The nanobody covered a surface of the SseB protein N-terminal domain-containing protein from Actinomycetaceae made up of one face of a helix, a largely hydrophobic patch of strands, and neighbouring loops that included the end of the chain. All structures and binding effects described here were model predictions, and experiments might show otherwise.

Target sequence: MPKHSFESLQARLSQSVNANEAGQTLPQTATALALPDPAQRLVSLVEALENERLLVPAVVEGAACEDGDVALTDTDQGPAVVAFTSAETMKSWDSAARPIPMPARRVAMLAVAQASGRLVIDEGQTGIRIPRPATVALAHGDRWLPAWQDRELLEELARLVTPRIAFVKPLPSAGATLRVAVGIVQGASKEDLTRDLQRIAAAPRLRPAAELVEIVPTLVTQA

Starting nanobody sequence: EVQLVESGGGVVQPGGSLRLSCAASGFTSDIQGMYWYRQAAGIERELIASIFVGDITYYVDSVKGRFTISRDNSENTMYLQMNSLRAEDTGLYYCAAVEFNERTLEGRRYWGQGTLVTVSS

Co-folded model of the target and the binder:
């Protein structure tokens, strides 16, 4: 991402807002949303958002709060910023909301600042949760490195293999929760397995790579 | 049909070297890891070395520094280079491989037939 003065950034944002804005889903976002596999869809959507705008609700008597505030929705883990891919999806969520075009990077910065990186796209429809590491990457202008593509994380997890644990593999995941498959070999004691799973859950690189982690025990059957 | 075929076993003097091979074929899902196990007479099979995606390796203390596991991804073959062999290294050496299907969340482990290594004077 090029570094810009405030004046240069304002010009680009204004140009983006004024350039044939009709509230439609933008091309790369539309292509990403059309993907059938949810994890691929999430990765492609985050990639599209690197250079495409989202729509955020304007303050219309209770839609957003004070100067600098954004619309929030509740999640199990706390409030999340809501943003929309089109005026149509926003209208479905709240027919009184007025769309404001905003670079997705700016939306991500607001989510980091005001919602601990929690971001929901098209609430009330697809409701796609952008995981905190991806939101942070967008806010910084960086390419998101999904946990299942992170070589350092993969190496750390692979070192946790034991005679009872055949593999530890982060799975392509489609929301706030990173699933981590843990291959369990038959014949291990419950005490040893519990210790191994606790050690895996505590891996230092795992937590920063995900917003939430779910350990998925997978029985490795004997062929 | 999944197959793991070990080769390279034999008789060697203490201090000698031997190289084992394990050729894998017939897998329909990604191989997550490949393993060498050793079984001495009257003892349970023990894991001695593993190699995972990205050539990440693991060794038990008793072979660390003497054995090297490696893999040729173009031929789907794993190797175990065994140096500074000792009498206690005598046993049947088994190749194992674990596949995992991310779509079905199913894991399966396959074994080879074993290759005999004898370290004696």
């Amino acid at each position: 991402m090029p570094k810009h003065s405030f004046e240069s950034l304002q010009a680009r944002l204004s140009q983006s807002v004024n350039a044939n804005e009709a509230g439609q889903t933008l091309p790369q976002t539309a292509t990403a949303l059309a993907l059938p596999d949810p994890a691929q869809r999430l990765v492609s959507l985050v990639e599209a958002l690197e250079n495409e705008r989202l729509l955020v609700p304007a303050v219309v008597e209770g839609a957003a709060c004070e100067d600098g505030d954004v619309a929030l929705t509740d999640t199990d883990q706390g409030p999340a910023v809501v943003a929309f891919t089109s005026a149509e999806t926003m209208k479905s969520w709240d027919s009184a909301a007025r769309p404001i075009p905003m670079p997705a990077r700016r939306v991500a910065m607001l989510a980091v600042a005001q919602a601990s990186g929690r971001l929901v796209i098209d609430e009330g429809q697809t409701g796609i949760r952008i995981p905190r590491p991806a939101t942070v990457a967008l806010a910084h202008g960086d390419r998101w490195l999904p946990a299942w593509q992170d070589r350092e994380l993969l190496e750390e997890l692979a070192r946790l293999v034991t005679p009872r644990i055949a593999f530890v593999k982060p799975l392509p995941s489609a929301g706030a929760t990173l699933r981590v498959a843990v291959g369990i070999v038959q014949g291990a004691s419950k005490e040893d397995l519990t210790r191994d799973l606790q050690r895996i859950a505590a891996a230092p690189r795992l937590r920063p790579a995900a917003e939430l982690v779910e350990i998925v025990p997978t029985l490795v059957t004997q062929a | 049909e999944v197959q793991l075929v070990e080769s390279g076993g034999g008789v060697v003097q203490p201090g000698g070297s031997l190289r084992l091979s394990c050729a894998a074929s017939g897998f329909t899902s990604d191989i997550q890891g490949m393993y060498w196990y050793r079984q001495a007479a009257g003892i349970e099979r023990e894991l001695i070395a593993s190699i995972f995606v990205g050539d990440i390796t693991y060794y038990v203390d008793s072979v660390k520094g003497r054995f090297t596991i490696s893999r040729d991804n173009s031929e789907n073959t794993m190797y175990l280079q065994m140096n500074s062999l000792r009498a206690e290294d005598t046993g049947l050496y088994y190749c194992a491989a674990v596949e995992f299907n991310e779509r079905t969340l199913e894991g399966r482990r396959y074994w080879g037939q074993g290759t005999l290594v004898t370290v004696s004077s």

Numbering ran sequentially along each chain, with no antibody scheme. At the start, the binder's CDR2 lay against the target helix, while CDR1 sat beside target K169. CDR3 covered the strands around target F167 and paired its backbone with target T221 and A223. Each mutant was ranked against the template, meaning the best design up to that point.

## Mutant 1: G107E

G107E was predicted to be highly detrimental to binding relative to the template. In CDR3, G107 had hydrogen-bonded through its backbone to target T221. The mutant could not be placed reliably on the target, so its contacts were unknown, but a carboxylate was plausibly costly to bury near target F167 and V220. The template was kept.

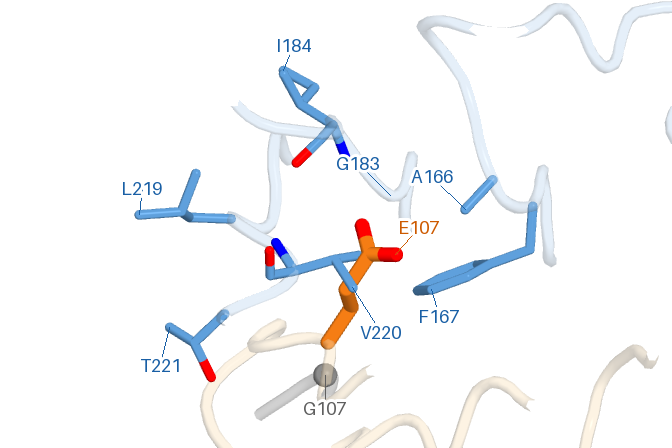
G107E laid onto the template's pose near target F167, V220 and T221, with the old side chain gray, the new one orange and target residues blue. The close-ups each come from a single predicted structure, whose polar contacts are dashed; some don't hold up in repeat predictions, and the text doesn't count them.

## Mutant 2: F100I/G107S/Y110M

The F100I/G107S/Y110M variant was predicted to bind the target far worse. In the template's CDR3, F100 lay against target F167, K169, L171, A181 and T218, G107 bonded to target T221, and Y110 rested on target A223. No dependable binding mode emerged for the mutant. Losing the F100 ring was a plausible cause, though the substitutions were not tested separately. None was retained.

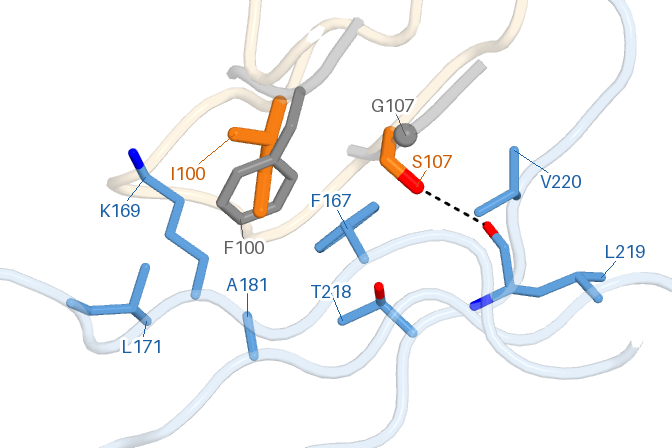
F100I and G107S with target F167, K169, L171, T218 and V220.

## Mutant 3: Q32E/G107H/Y110F

With Q32E/G107H/Y110F, the binder was expected to engage the target less readily. In CDR1, E32 formed a salt bridge with target K169, replacing glutamine's hydrogen bond and packing. H107 kept the backbone bonds and pressed against target F167, T218 and V220, while F110 still met target A223. Despite added CDR2 contacts, binder V98 and F100 both lost target F167, and F100 also lost L171, suggesting that histidine crowded its neighbours. The template stood.

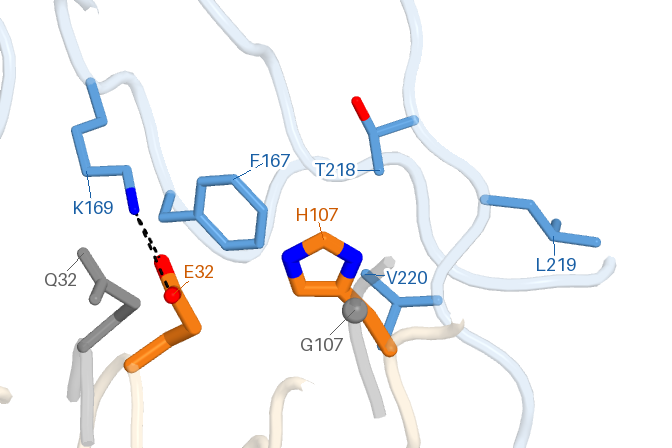
G107H and Q32E beside target F167, K169, T218 and V220.

## Mutant 4: L105N/G107Y/Y110F

Relative to the template, L105N/G107Y/Y110F was computed to be detrimental to binding. In CDR3, L105 had grazed target L171, R179 and T218, whereas N105 made no lasting contact. F110 stayed on target A223, and Y107 reached target F167, T218 and V220. Binder Q32 lost target F167, and F100 again lost F167 and L171, so a ring at 107 seemed to compete for an occupied surface. The mutant was dropped.

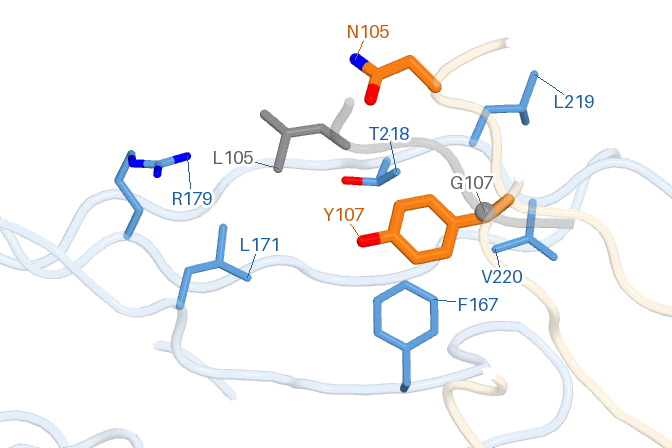
G107Y and L105N with target F167, L171, R179, T218 and V220.

## Mutant 5: G107T

The G107T variant was modelled to bind about as well as the template. T107 preserved the backbone bonds to target T221, touched F167, T218 and V220, and hydrogen-bonded to T218. The extra contacts brought no evident advantage, perhaps because accommodating a branched, polar side chain offset them. Glycine stayed.

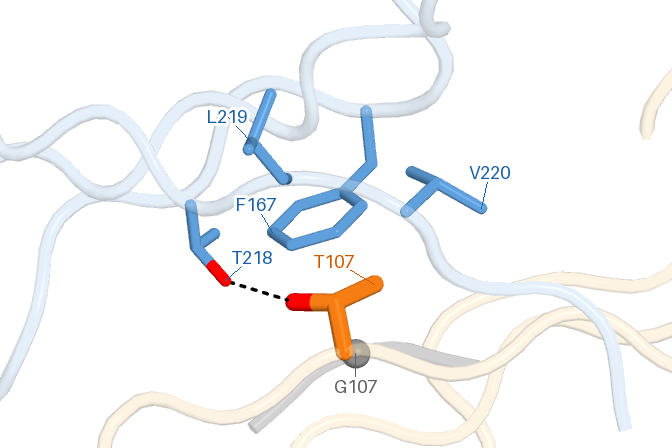
G107T next to target F167, T218, L219 and V220.

## Mutant 6: F100Y/E102D/R109K

Carrying F100Y/E102D/R109K in CDR3, the nanobody was predicted to bind less readily. Y100 held target F167, A181 and T218 but lost K169 and L171. E102 had contacted target L171 and formed a salt bridge with K169, which the shorter D102 only brushed. K109 preserved the backbone bonds to target T221 and A223. The losses pointed to position 100, 102 or both, and the template was unchanged.

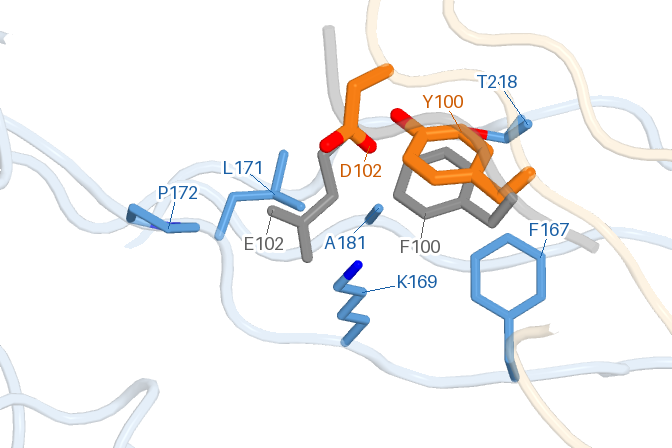
F100Y and E102D among target F167, K169, L171, A181 and T218.

## Mutant 7: F100N

F100N was expected to be severely detrimental to binding compared with the template. Phenylalanine had spanned the strand patch around target F167, L171 and A181, and with asparagine the binder's placement became uncertain. A small polar amide was presumably a poor replacement for a ring on this nonpolar surface. F100 was kept.

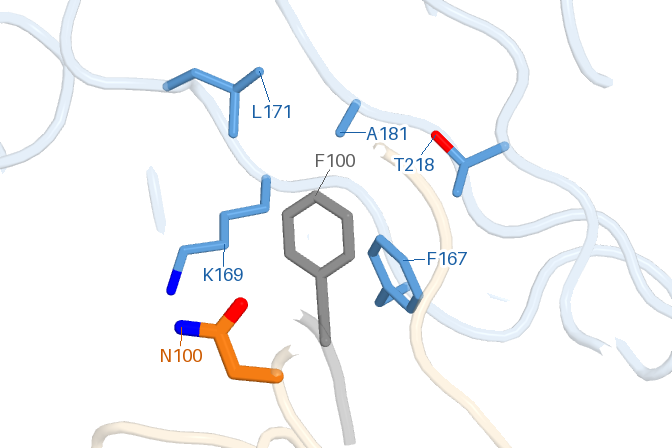
F100N laid onto the template's pose, with target F167, K169, L171, A181 and T218.

## Mutant 8: G54F

The G54F variant was predicted to bind the target better. G54 in CDR2 had made no stable contact, while F54 lay along the target helix against R151, L154, E155 and A158. The ring probably gained by covering leucine, alanine and the aliphatic stems of the charged residues. This apparently outweighed losing the hydrogen bond from binder Y35 to target A166 and the contact of binder I56 with target E155. The mutant became the template.

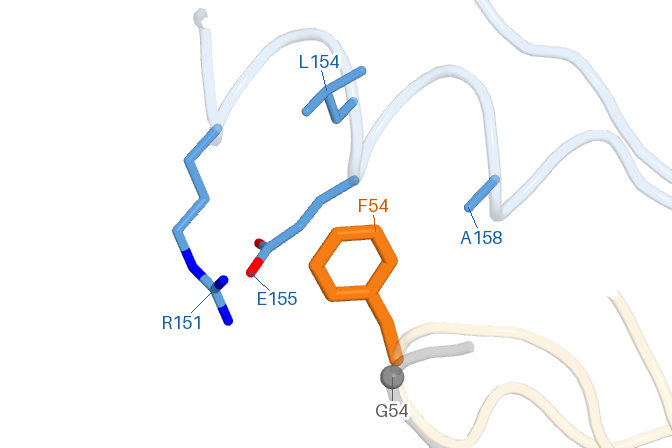
G54F with target R151, L154, E155 and A158, the old binder laid onto the new pose.

## Mutant 9: Q32W

With Q32W, the nanobody was computed to bind far less readily. In this template, Q32 touched target F167. W32 touched both F167 and K169, and binder R108 gained contact with target Q222. These contacts did not explain so large a decline. Glutamine was retained.

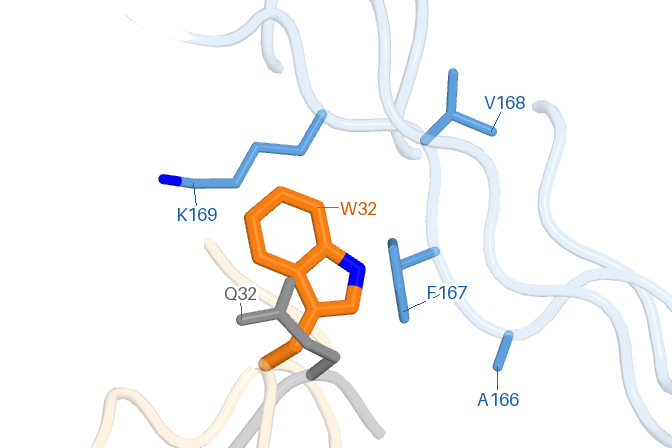
Q32W beside target A166, F167, V168 and K169.

## Mutant 10: G107A

G107A was predicted to be beneficial for binding relative to the template. A107 kept glycine's backbone bonds to target T221 and added a methyl group against F167 and V220. Binder E102 meanwhile shifted its packing from target K169 and L171 to P172. Alanine seemed to fill a small nonpolar space without the charge of glutamate, the hydroxyl of threonine or the bulk of a ring. It joined G54F in the template.

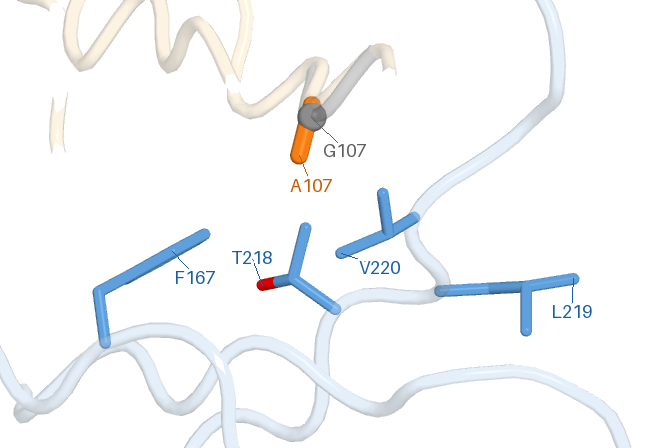
G107A next to target F167, T218, L219 and V220.

## Mutant 11: G33A/F52Y/L105I

The G33A/F52Y/L105I variant was modelled to bind the target better. In CDR2, Y52 kept phenylalanine's contact with target V161, added A166 and hydrogen-bonded to the backbone of T162. I105 settled onto target L171, which leucine had only grazed. In CDR1, A33 just reached target A166, where glycine had made no regular contact. Binder F100 lost target T218. The tyrosine hydroxyl offered a plausible gain, but credit could not be assigned, and all three entered the template.

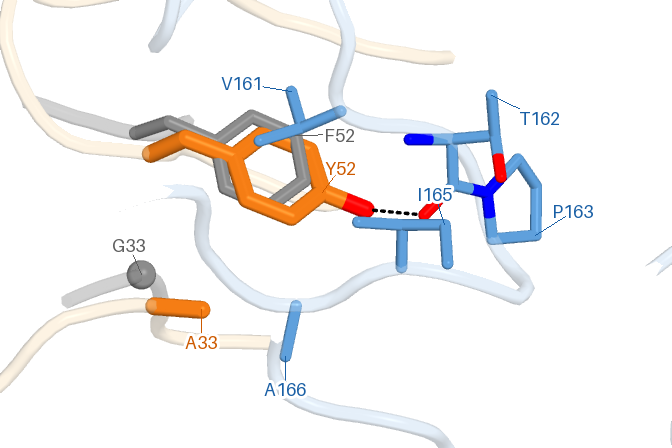
F52Y and G33A with target V161, T162, P163 and A166.

## Mutant 12: E106D

Bearing E106D, the nanobody was expected to bind much as before. E106 in CDR3 had only skimmed target T218, and D106 had no persistent contact, so there was probably little to lose. The substitution was not adopted.

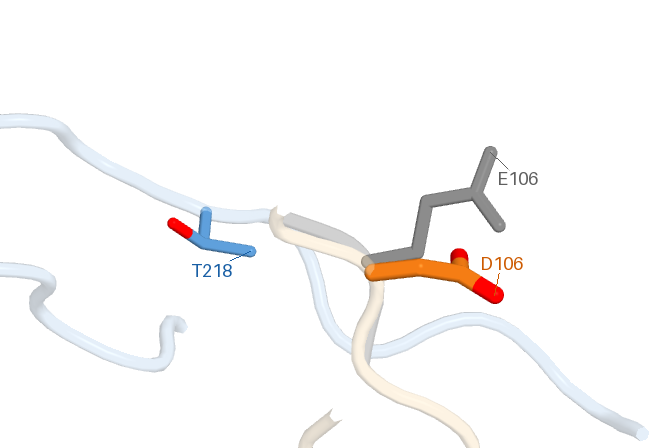
E106D near target T218.

## Mutant 13: F100S/A107G/R109Q

F100S/A107G/R109Q was computed to be strongly detrimental to binding relative to the template. The binder shifted, and none of these positions kept a stable contact. The packing of F100 and A107 around target F167 vanished, as did the backbone bonds to target T221, Q222 and A223. Binder D30 and E102 also lost their salt bridges to target K169. Removing the ring and methyl together likely unseated CDR3, though the share of R109Q was unknown. The template stood.

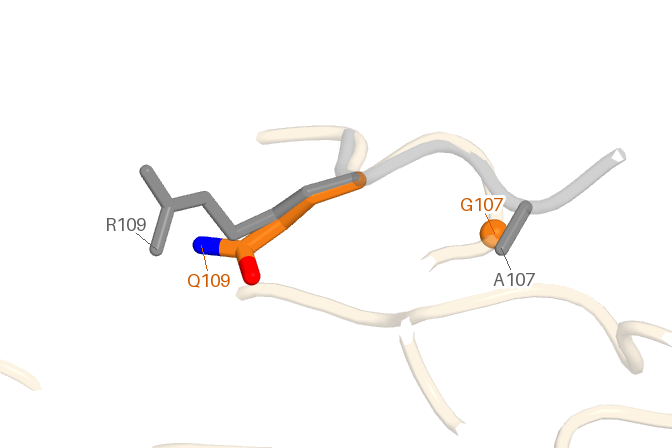
R109Q and A107G, with the old binder laid onto the new pose and no target residue close enough to draw.

## Mutant 14: D30M

The D30M variant was predicted to bind about as well as the template. D30 in CDR1 had formed a salt bridge with target K169, whereas M30 found no lasting partner. Binder E102 gained packing against that lysine, which may have compensated. Aspartate stayed.

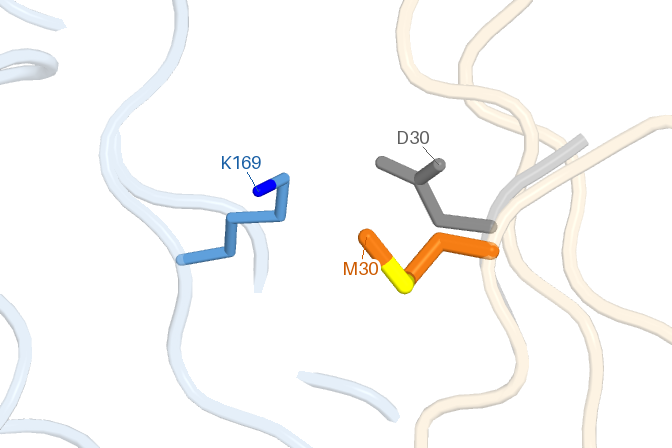
D30M near target K169.

## Mutant 15: I56F

With I56F, the nanobody was modelled to bind about as readily as before. I56 in CDR2 rested on target A158 and R159, and F56 also reached E155. The extra bulk on this charged stretch of helix seemed to add little, and isoleucine remained.

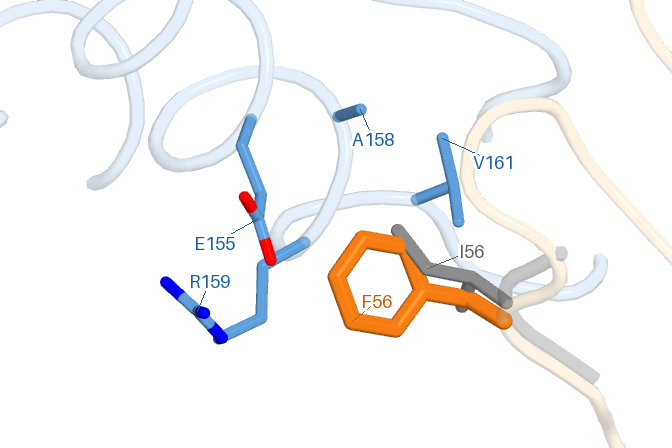
I56F with target E155, A158, R159 and V161.

## The best design and the target's preferences

Mutant 11 ranked highest, carrying G33A/F52Y/G54F/L105I/G107A relative to the start. It was predicted to bind far better than the starting nanobody, with a confidently modelled interface.

Final sequence: EVQLVESGGGVVQPGGSLRLSCAASGFTSDIQAMYWYRQAAGIERELIASIYVFDITYYVDSVKGRFTISRDNSENTMYLQMNSLRAEDTGLYYCAAVEFNERTIEARRYWGQGTLVTVSS

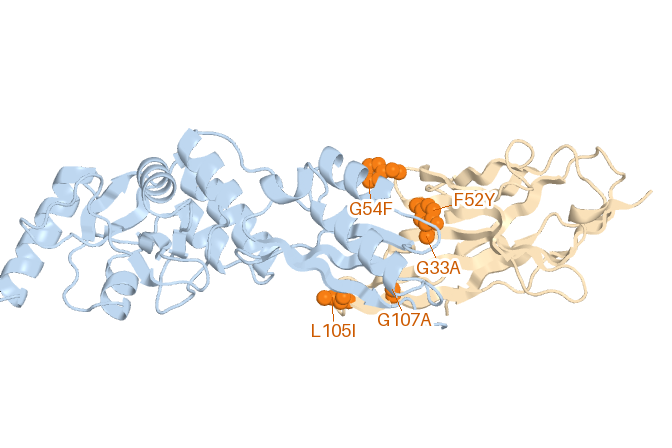
The whole final complex, with the target pale blue, the binder pale orange and side chains that differ from the start as orange spheres.

The predictions favored nonpolar cover for the target's strands: phenylalanine at binder position 100, flanked by V98 and I105, with alanine at 107 against target F167 and V220. The backbones of binder 107 and 109 held the end of the target chain. In CDR2, they favored phenylalanine at 54 on the helix and, as part of a combined change, tyrosine at 52 beside the following loop. Acidic binder residues D30 and E102 paired with target K169, although D30 appeared dispensable, and positions 56 and 106 tolerated the substitutions tried.

The predictions argued against replacing F100, particularly with a small polar residue, against glutamate or, less certainly, a ring at 107, and against tryptophan at 32. Added contacts alone did not ensure better predicted binding.